# Side-chain swaps in an antibody Fv directed at a DtxR-type helix-turn-helix protein

The target, an HTH dtxR-type domain-containing protein from the Terrabacteria group, has the sequence: MIKLTPSQEDYLETIYLEAEKNGCAKVTDIAKLLDVKKASVTGALSSLCEKGLINYAPYAPITLTAEGEKEAKKILQRHEVMSVFLKNILHLSEDESTLNACRMEHIMTEEMFSRIKSFSAFIQDYCSKNQDFSRQIENLYK

The starting antibody Fv has the sequence: VH: EVQLQESGPSLVKPSQTLSLTCSVTGDSITIGFWNWIRKFPGNKLEYMGYIRVYGRIYYNPSLESRISITRDTSKNQYYLQLNSVTTEDTATYFCARLSPYGPSGYWGQGTTLTVSS VL: QAVVTQESALTTSPGETVTLTCRSSTGAVTTDNYANWVQEKPDHLFTGLIGGTSDRIPGVPARFSGSLIGDKAALTITGAQTEDEAIYFCALKYGDDLVFGGGTKLTVL

Backbone model:
């Protein structure tokens, strides 16, 4: 398991989201997004590169390795898993979902997140193929 | 230059919801970290939480049941709501651009809010 | 919960070098605590000085510097000026949380 500092997690997440949007990440954009100096960005990029998480070389675009993409998705999934579960499976309001997501994220294990993700995906798929079941779920929460 | 300005009521009754607005000029609230801090009588500062790039939020655990931080990127404003206030919530409230990782420290002028019957 | 401790008051004179410290109840302060220093002048005028332990915020006079000294974060004012009379707060990061110290009242006589 690769150990990242909170700062390194933020950099890796930012690189992933910028690469998803633009095909690659840029030092100037990362510095702007995270409100840090460009020298701090280049130091963080070097560290992430040494860990095998990004491709970082002079005059080349910044992209993720396969392992970097895997780690970035884990970081992002903590937020998305909770959003999907609370909003789409439990049908909670935005306010109720935000409150409970904040409380739950800090205490849950990786196994718990993994199982919530799998359960949510299964239920969403089943509901999309079975409108009677979908209506039963809505009635359950009434 | 980044400037932040708090606005909202100066007096709120116990059990009501405190609502404050931070208006930001000079940069977009879609980047960086946008924070709420309050200063109590007696000079104690309390970090309340943030909304950051990609819309992620953090709330101080001591406030987690009562606090909400949201934003409207089209107005370049972000907001604080604090539910079920008591006289212990009487403080000067600041919005601030504070990066936890780097050299950012732009503060609003503060707005004093009194919770009183 | 972590407690951040600062000197309650310090006195210096114009032209002198003074160092304010910031201690963590959880152990030695490191660069992972991303020490921040802010100045408060009368009527709640807060101005950021240092972030990320040692990074001076743009526009802050060069006489302000941040560092780690021993187990503490430190703000050093080299050649203090009368306008530096203020309250100085440090803040230390613990995960996503930020914890402020009680502030140091600096008097410049």
């Amino acid at each position: 398991m690769i150990k990242l500092t909170p700062s390194q997690e933020d950099y890796l997440e930012t690189i992933y989201l910028e690469a998803e949007k633009n095909g690659c990440a840029k030092v100037t954009d990362i510095a702007k997004l995270l409100d840090v100096k460009k020298a701090s960005v280049t130091g963080a990029l070097s560290s992430l590169c040494e860990k095998g998480l990004i491709n970082y070389a002079p005059y080349a675009p910044i992209t993720l390795t396969a392992e970097g993409e895997k780690e970035a998705k884990k970081i992002l999934q903590r937020h998305e898993v909770m959003s999907v579960f609370l909003k789409n499976i439990l049908h909670l309001s935005e306010d109720e979902s935000t409150l409970n997501a904040c409380r739950m994220e800090h205490i849950m294990t990786e196994e718990m997140f993994s199982r919530i993700k799998s359960f949510s995906a299964f239920i969403q798929d089943y509901c999309s193929k079975n409108q009677d079941f979908s209506r039963q779920i809505e009635n359950l929460y009434k | 230059e980044v400037q932040l300005q708090e606005s909202g009521p100066s007096l709120v009754k116990p059990s009501q919801t405190l609502s404050l607005t931070c208006s930001v000029t000079g940069d977009s609230i879609t980047i960086g970290f946008w924070n709420w801090i309050r200063k109590f009588p007696g000079n104690k500062l309390e970090y309340m939480g943030y909304i950051r790039v990609y819309g992620r939020i953090y709330y101080n655990p001591s406030l987690e049941s009562r606090i909400s931080i949201t934003r409207d990127t089209s107005k370049n404003q972000y907001y604080l709501q604090l539910n079920s206030v008591t006289t212990e919530d009487t403080a000067t409230y600041f919005c601030a651009r504070l990066s936890p990782y780097g050299p950012s420290g732009y503060w609003g002028q503060g707005t004093t809010l009194t919770v009183s019957s | 919960q972590a407690v951040v401790t600062q000197e309650s008051a310090l006195t210096t004179s114009p032209g002198e070098t003074v160092t304010l410290t910031c201690r963590s109840s959880t152990g030695a302060v490191t660069t992972d605590n991303y020490a921040n220093w802010v100045q408060e002048k009368p009527d709640h005028l807060f101005t950021g000085l240092i972030g990320g332990t040692s990074d001076r915020i743009p526009g802050v006079p060069a006489r302000f510097s941040g560092s780690l000294i021993g187990d503490k974060a430190a703000l050093t004012i080299t050649g203090a000026q009368t306008e530096d009379e203020a309250i100085y707060f440090c803040a230390l990061k613990y995960g996503d949380d930020l914890v402020f110290g009680g502030g140091t009242k600096l008097t410049v006589l």

The site combines helical target residues, including D10, E13, L17, L33, L34 and C102, with a loop formed by D35, V36 and K37. It thus presents acidic, hydrophobic and basic side chains. Numbering is sequential along each chain, not by an antibody scheme.

All structures and binding effects here are computed, not measured. Each candidate is made from, and compared with, the best design so far, called the incumbent.

## 1. Heavy-chain V53→T + Y54→H

With V53→T + Y54→H in CDR-H2, the Fv is predicted to bind more weakly. In the incumbent, these positions rest against target L33 and L17. Both replacements are more polar and may suit leucines poorly, but the candidate cannot be placed reliably on the target.

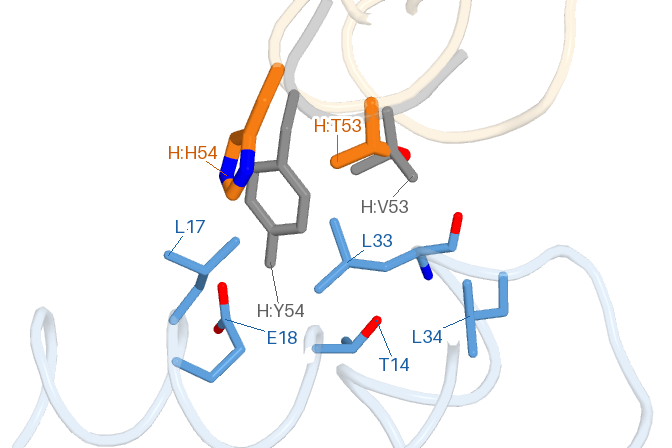
Heavy-chain V53→T + Y54→H is overlaid on the earlier pose near target L17 and L33, with old side chains gray, new ones orange and target residues blue. These views use one predicted model apiece and draw its polar contacts as dashes; the description keeps to bonds found in a majority of the models.

## 2. Heavy-chain F33→E + I57→P

Pairing F33→E in CDR-H1 with I57→P in CDR-H2 is predicted to be harmful. Heavy-chain F33 grazes target D10 and L34, while I57 lies against target T98 and C102. Glutamate could repel the aspartate and proline could distort the loop, though no dependable pose emerges to test either idea.

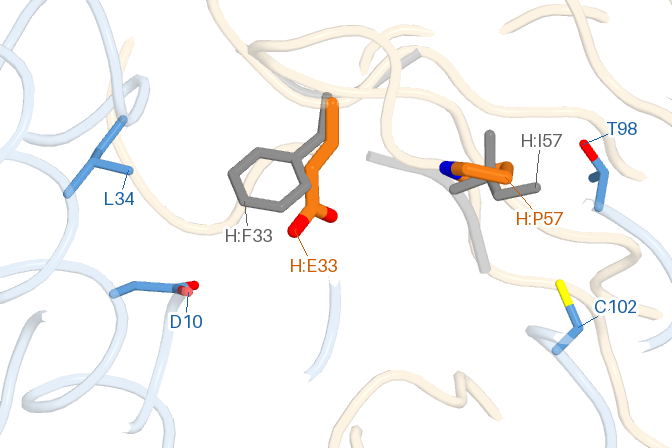
Heavy-chain F33→E + I57→P is overlaid on the earlier pose beside target D10, L34, T98 and C102.

## 3. Heavy-chain Y54→W

The single CDR-H2 swap Y54→W scores below the incumbent, and its placement is uncertain. Tryptophan is aromatic, like the tyrosine that meets target L17, but bulkier and without the hydroxyl. Aromatic character alone therefore seems insufficient here.

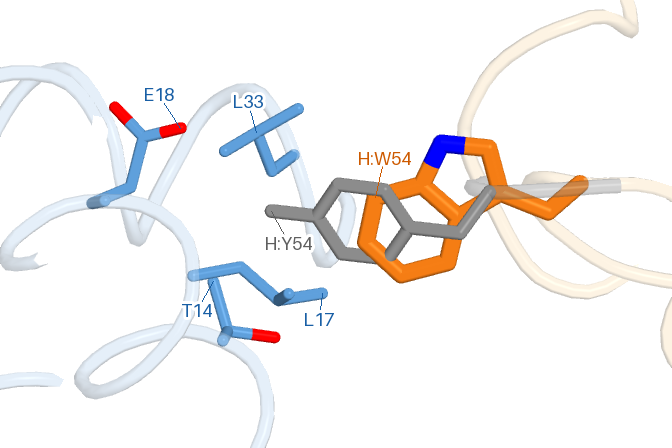
Heavy-chain Y54→W is shown with target T14, L17, E18 and L33.

## 4. Heavy-chain P103→E + S104→K

In CDR-H3, P103→E + S104→K is predicted to be harmless but no improvement. Like the proline, the glutamate contacts target K37, adding a hydrogen bond to its backbone and packing with target V36. The lysine rests on target D35 but loses the serine's hydrogen bond. Despite the complementary charges, neither forms a salt bridge. Gains and losses may cancel, and the starting design remains the incumbent.

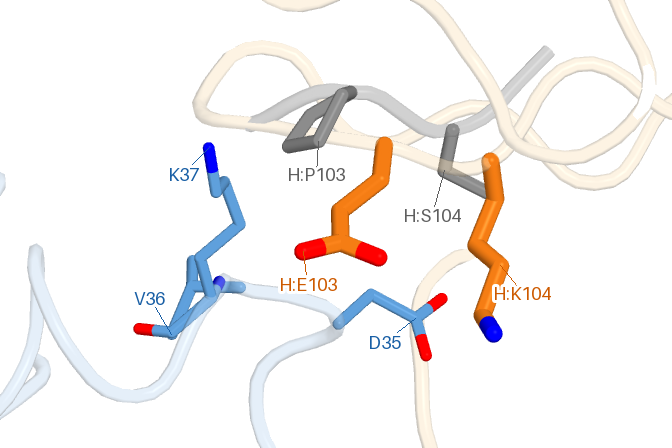
Heavy-chain P103→E + S104→K is shown with target D35, V36 and K37.

## 5. Heavy-chain G32→S

With G32→S in CDR-H1, the Fv is expected to be a stronger binder. Glycine offers only a backbone hydrogen bond to the backbone of target L33. Serine preserves it while also packing against and hydrogen-bonding to target D35, whose carboxylate is a natural partner for a hydroxyl. Neighboring heavy-chain F33 also settles against target L34. The swap is carried forward.

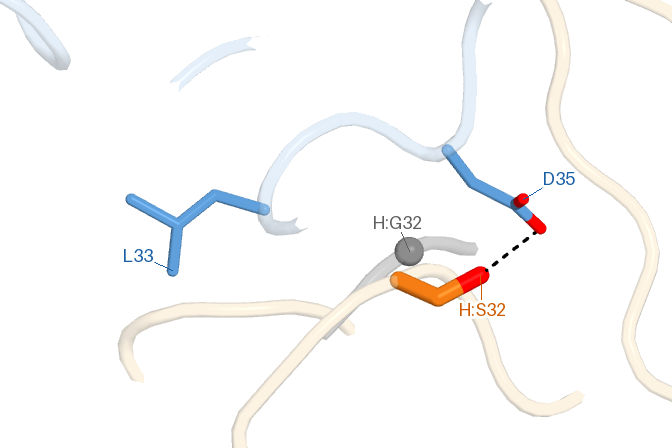
Heavy-chain G32→S is shown with target L33 and D35.

## 6. Heavy-chain R52→N + Y54→N

The CDR-H2 candidate R52→N + Y54→N is less likely to bind, by the model. It gives up the arginine that forms a salt bridge with target D10 and the ring that covers target L17. Short, neutral asparagine probably fills neither role, but without a trustworthy pose the explanation is tentative.

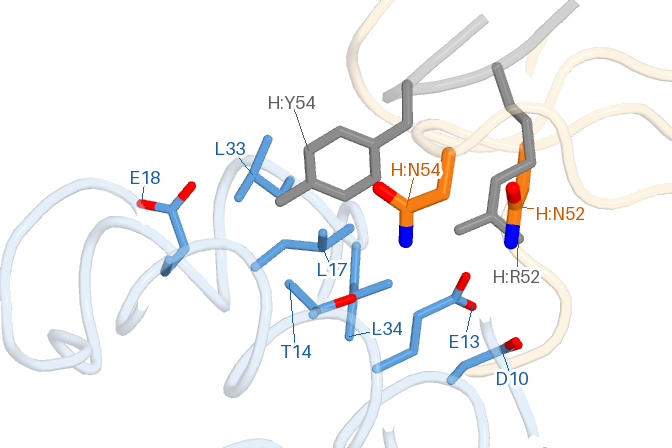
Heavy-chain R52→N + Y54→N is shown among target D10, E13, L17 and L33.

## 7. Heavy-chain T30→N + S32→T

Combining T30→N + S32→T in CDR-H1 yields a candidate that scores below the incumbent. Heavy-chain T30 only brushes target L33, whereas S32 hydrogen-bonds to target L33 and D35. Threonine retains a hydroxyl but adds a methyl branch. The pose is unresolved, so neither swap can be singled out.

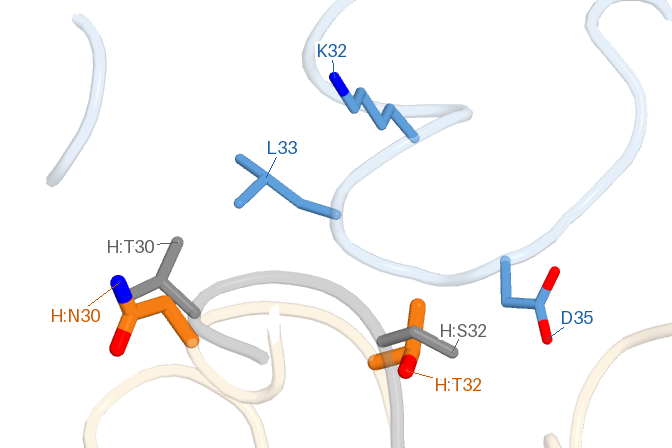
Heavy-chain T30→N + S32→T is shown with target K32, L33 and D35.

## 8. Heavy-chain V53→L + G105→S

V53→L in CDR-H2 + G105→S in CDR-H3 is predicted to be helpful. Valine meets target L33, while the longer leucine reaches L34 as well, extending the hydrophobic contact. Position 105 has no persistent target contact before or after. Elsewhere, light-chain D96 gains a hydrogen bond to target H106. The leucine is the more evident explanation, but it is not tested alone, and both swaps enter the incumbent.

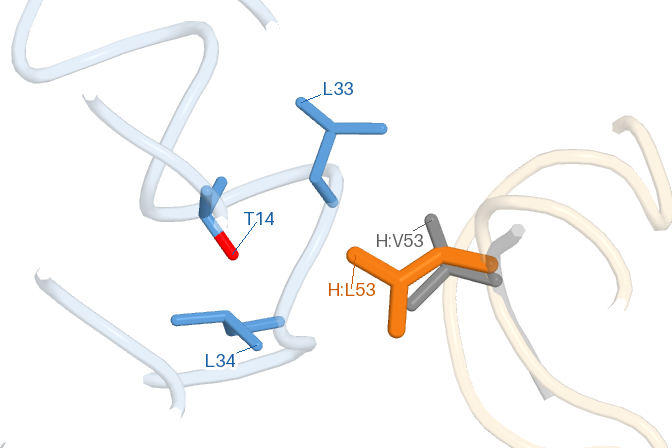
Heavy-chain V53→L is shown with target T14, L33 and L34.

## 9. Heavy-chain L53→R + light-chain D96→E

Heavy-chain L53→R + light-chain D96→E, in CDR-H2 and CDR-L3, is expected to give a much weaker binder. The arginine still lies on target L33 and L34, and adds salt bridges to target D10 and E13 and hydrogen bonds to T14 and the D10 backbone. The glutamate loses the hydrogen bond to target H106. These contacts do not readily explain so large a drop, although burying a charge against leucines may be costly.

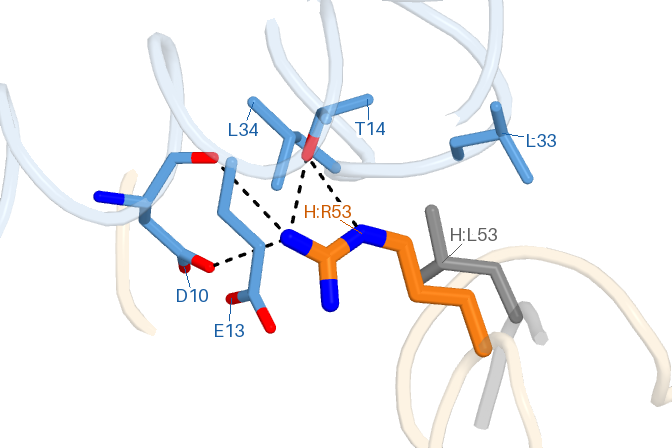
Heavy-chain L53→R is shown with target D10, E13, T14, L33 and L34.

## 10. Heavy-chain S32→T

On its own, S32→T in CDR-H1 is predicted to weaken binding. Threonine keeps the backbone bond to target L33 and the packing on target D35, but not the hydrogen bond to D35. Its methyl group may keep the hydroxyl from turning toward the carboxylate. Heavy-chain Y54 also loses a hydrogen bond that it makes to target E18 in the incumbent.

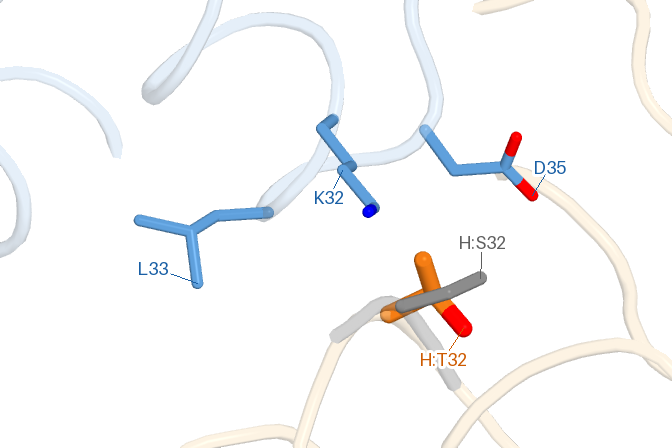
Heavy-chain S32→T is shown with target K32, L33 and D35.

## 11. Heavy-chain R52→G + Y101→I

R52→G in CDR-H2 + Y101→I in CDR-H3 scores far below the incumbent. Both original residues engage target D10, the arginine through a salt bridge and the tyrosine through packing and a hydrogen bond. Glycine makes no lasting contact, and isoleucine turns to target Y11 and V36 instead of S7 and D10. Depriving the aspartate of these partners plausibly accounts for the loss.

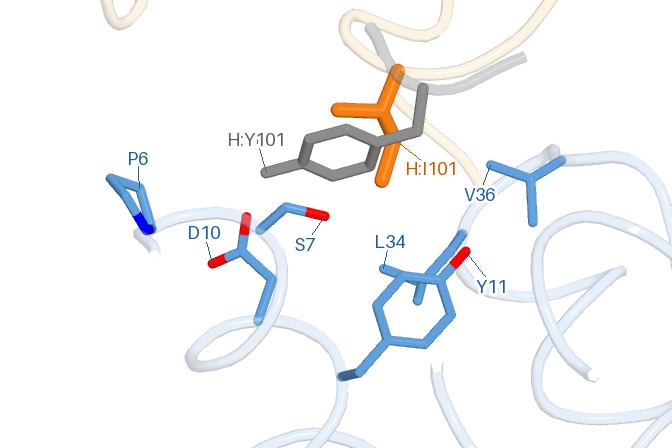
Heavy-chain Y101→I is shown with target S7, D10, Y11 and V36.

## 12. Heavy-chain S32→G

The CDR-H1 reversion S32→G makes the Fv less likely to bind, by the model. The backbone bond to target L33 survives, but this position no longer touches target D35. Glycine and threonine both lack serine's hydrogen bond to that aspartate, which suggests the bond underlies serine's advantage.

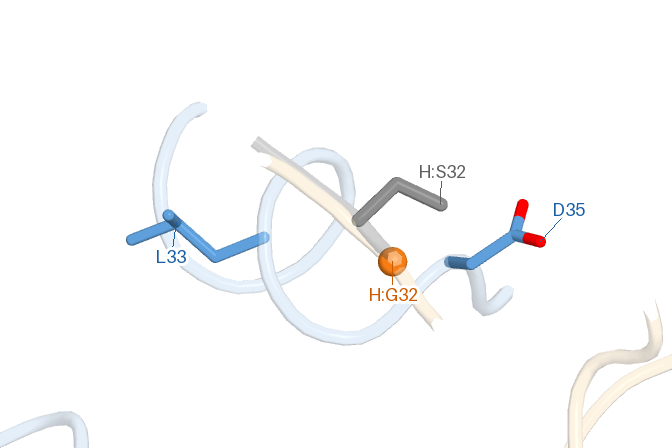
Heavy-chain S32→G is shown with target L33 and D35.

## 13. Heavy-chain T30→P + R97→E

T30→P in CDR-H1 + R97→E in CDR-H3 is predicted to be very harmful. Heavy-chain T30 is peripheral, but R97 forms a salt bridge with target D35. Reversing that charge probably replaces attraction with repulsion, and proline may also reshape CDR-H1. No reliable pose is available to distinguish these effects.

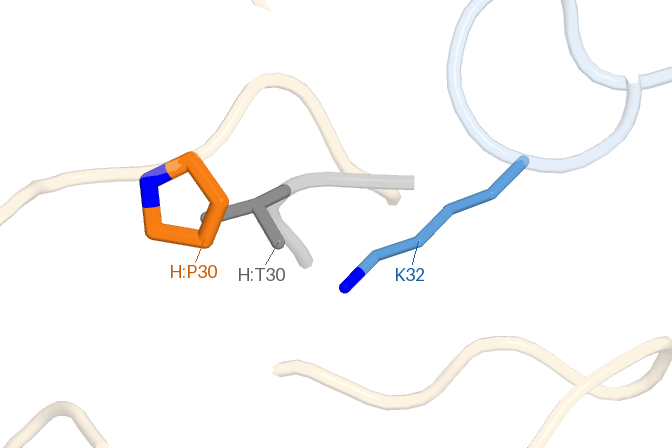
Heavy-chain T30→P is shown near target K32.

## 14. Heavy-chain I57→T + light-chain D55→N

With heavy-chain I57→T in CDR-H2 + light-chain D55→N in CDR-L2, the Fv is predicted to bind much more weakly. Position 57 makes only glancing contact with target C102 before and after. Light-chain D55, however, forms a salt bridge with target K37, and its neutral replacement loses steady contact altogether. The missing charge is the likelier cause, though it is not isolated.

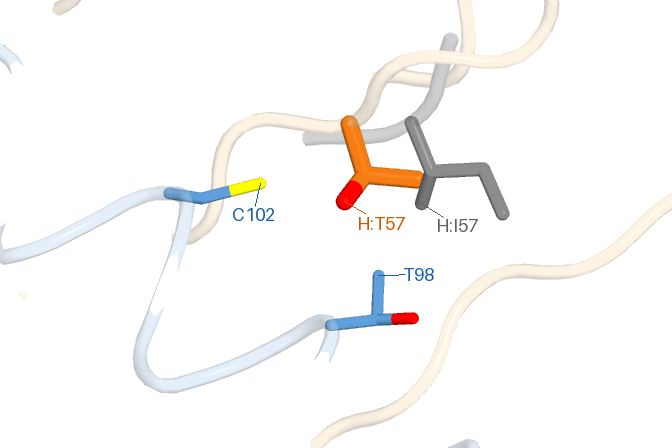
Heavy-chain I57→T is shown with target T98 and C102.

## 15. Light-chain K93→Q + D96→R

The CDR-L3 candidate K93→Q + D96→R is predicted to bind more tightly. Position 93 has no sustained contact in either form. Position 96 trades its hydrogen bond to target H106 for salt bridges with target E9 and D10, while packing on target P6 and hydrogen-bonding to its backbone. Heavy-chain R52 also reaches target E13, although Y54 loses its bond to target E18. A long, positive side chain appears well matched to this acidic helix, but the credit belongs to the pair, and both swaps are retained.

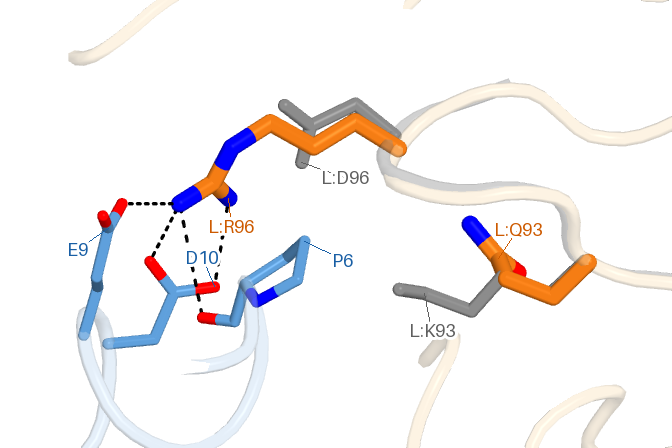
Light-chain K93→Q + D96→R is shown near target P6, E9 and D10, with the old binder overlaid on the new pose.

## 16. Heavy-chain Y54→N + light-chain D55→N

Heavy-chain Y54→N + light-chain D55→N, in CDR-H2 and CDR-L2, scores below the incumbent. The tyrosine spans target E13, T14 and L17, whereas asparagine only skims L17. Light-chain N55 still rests against target K37, but without the salt bridge. Lost packing and lost charge may both contribute.

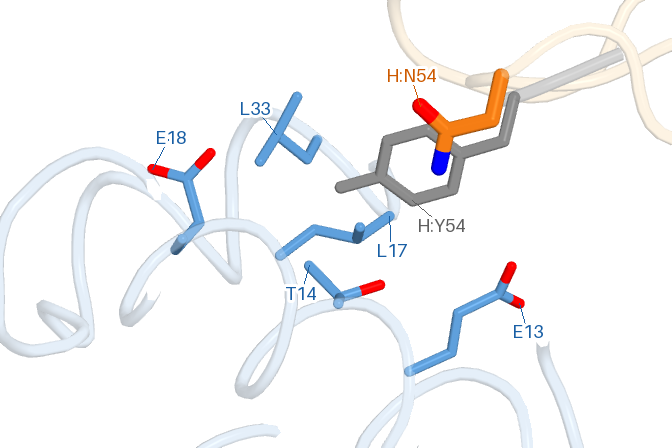
Heavy-chain Y54→N is shown with target E13, T14, L17 and E18.

## The resulting design and what the target favors

Candidate 15 is the best overall, carrying heavy-chain G32→S + V53→L + G105→S and light-chain K93→Q + D96→R. It scores far above the starting design, with a moderately confident predicted interface.

Its sequence is: VH: EVQLQESGPSLVKPSQTLSLTCSVTGDSITISFWNWIRKFPGNKLEYMGYIRLYGRIYYNPSLESRISITRDTSKNQYYLQLNSVTTEDTATYFCARLSPYGPSSYWGQGTTLTVSS VL: QAVVTQESALTTSPGETVTLTCRSSTGAVTTDNYANWVQEKPDHLFTGLIGGTSDRIPGVPARFSGSLIGDKAALTITGAQTEDEAIYFCALQYGRDLVFGGGTKLTVL

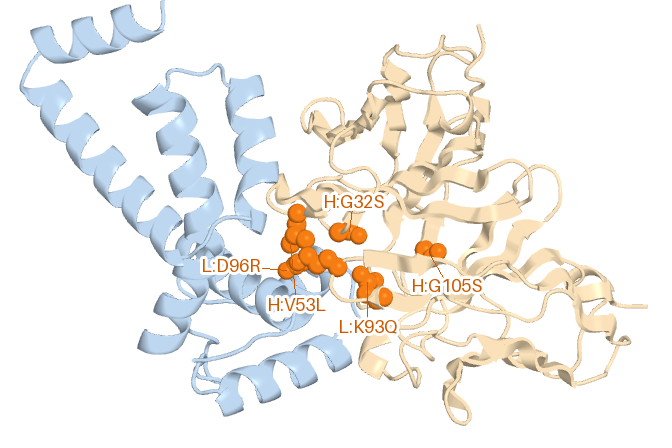
The final complex is shown with the target pale blue, the binder pale orange and side chains that differ from the start as orange spheres.

The predictions favor positive charge facing target E9, D10 and E13, supplied by heavy-chain R52 and R56 and light-chain R96, with heavy-chain Y101 also hydrogen-bonding to D10. At the target loop, they favor heavy-chain R97 and a small serine at heavy-chain 32 against D35, and light-chain D55 against K37. On the hydrophobic surface, they favor leucine at heavy-chain 53 over target L33 and L34, and tyrosine at heavy-chain 54 over target L17. Heavy-chain 103 and 104 appear more permissive.

The clearest swaps to avoid are glycine or threonine at heavy-chain 32 and tryptophan at heavy-chain 54. Paired swaps also argue against polar or charged residues at heavy-chain 53, smaller residues at 54, and removing the partners of target D10, D35 or K37. Overall, the predictions favor keeping charges paired with the target's charges and hydrophobic surfaces against its leucines.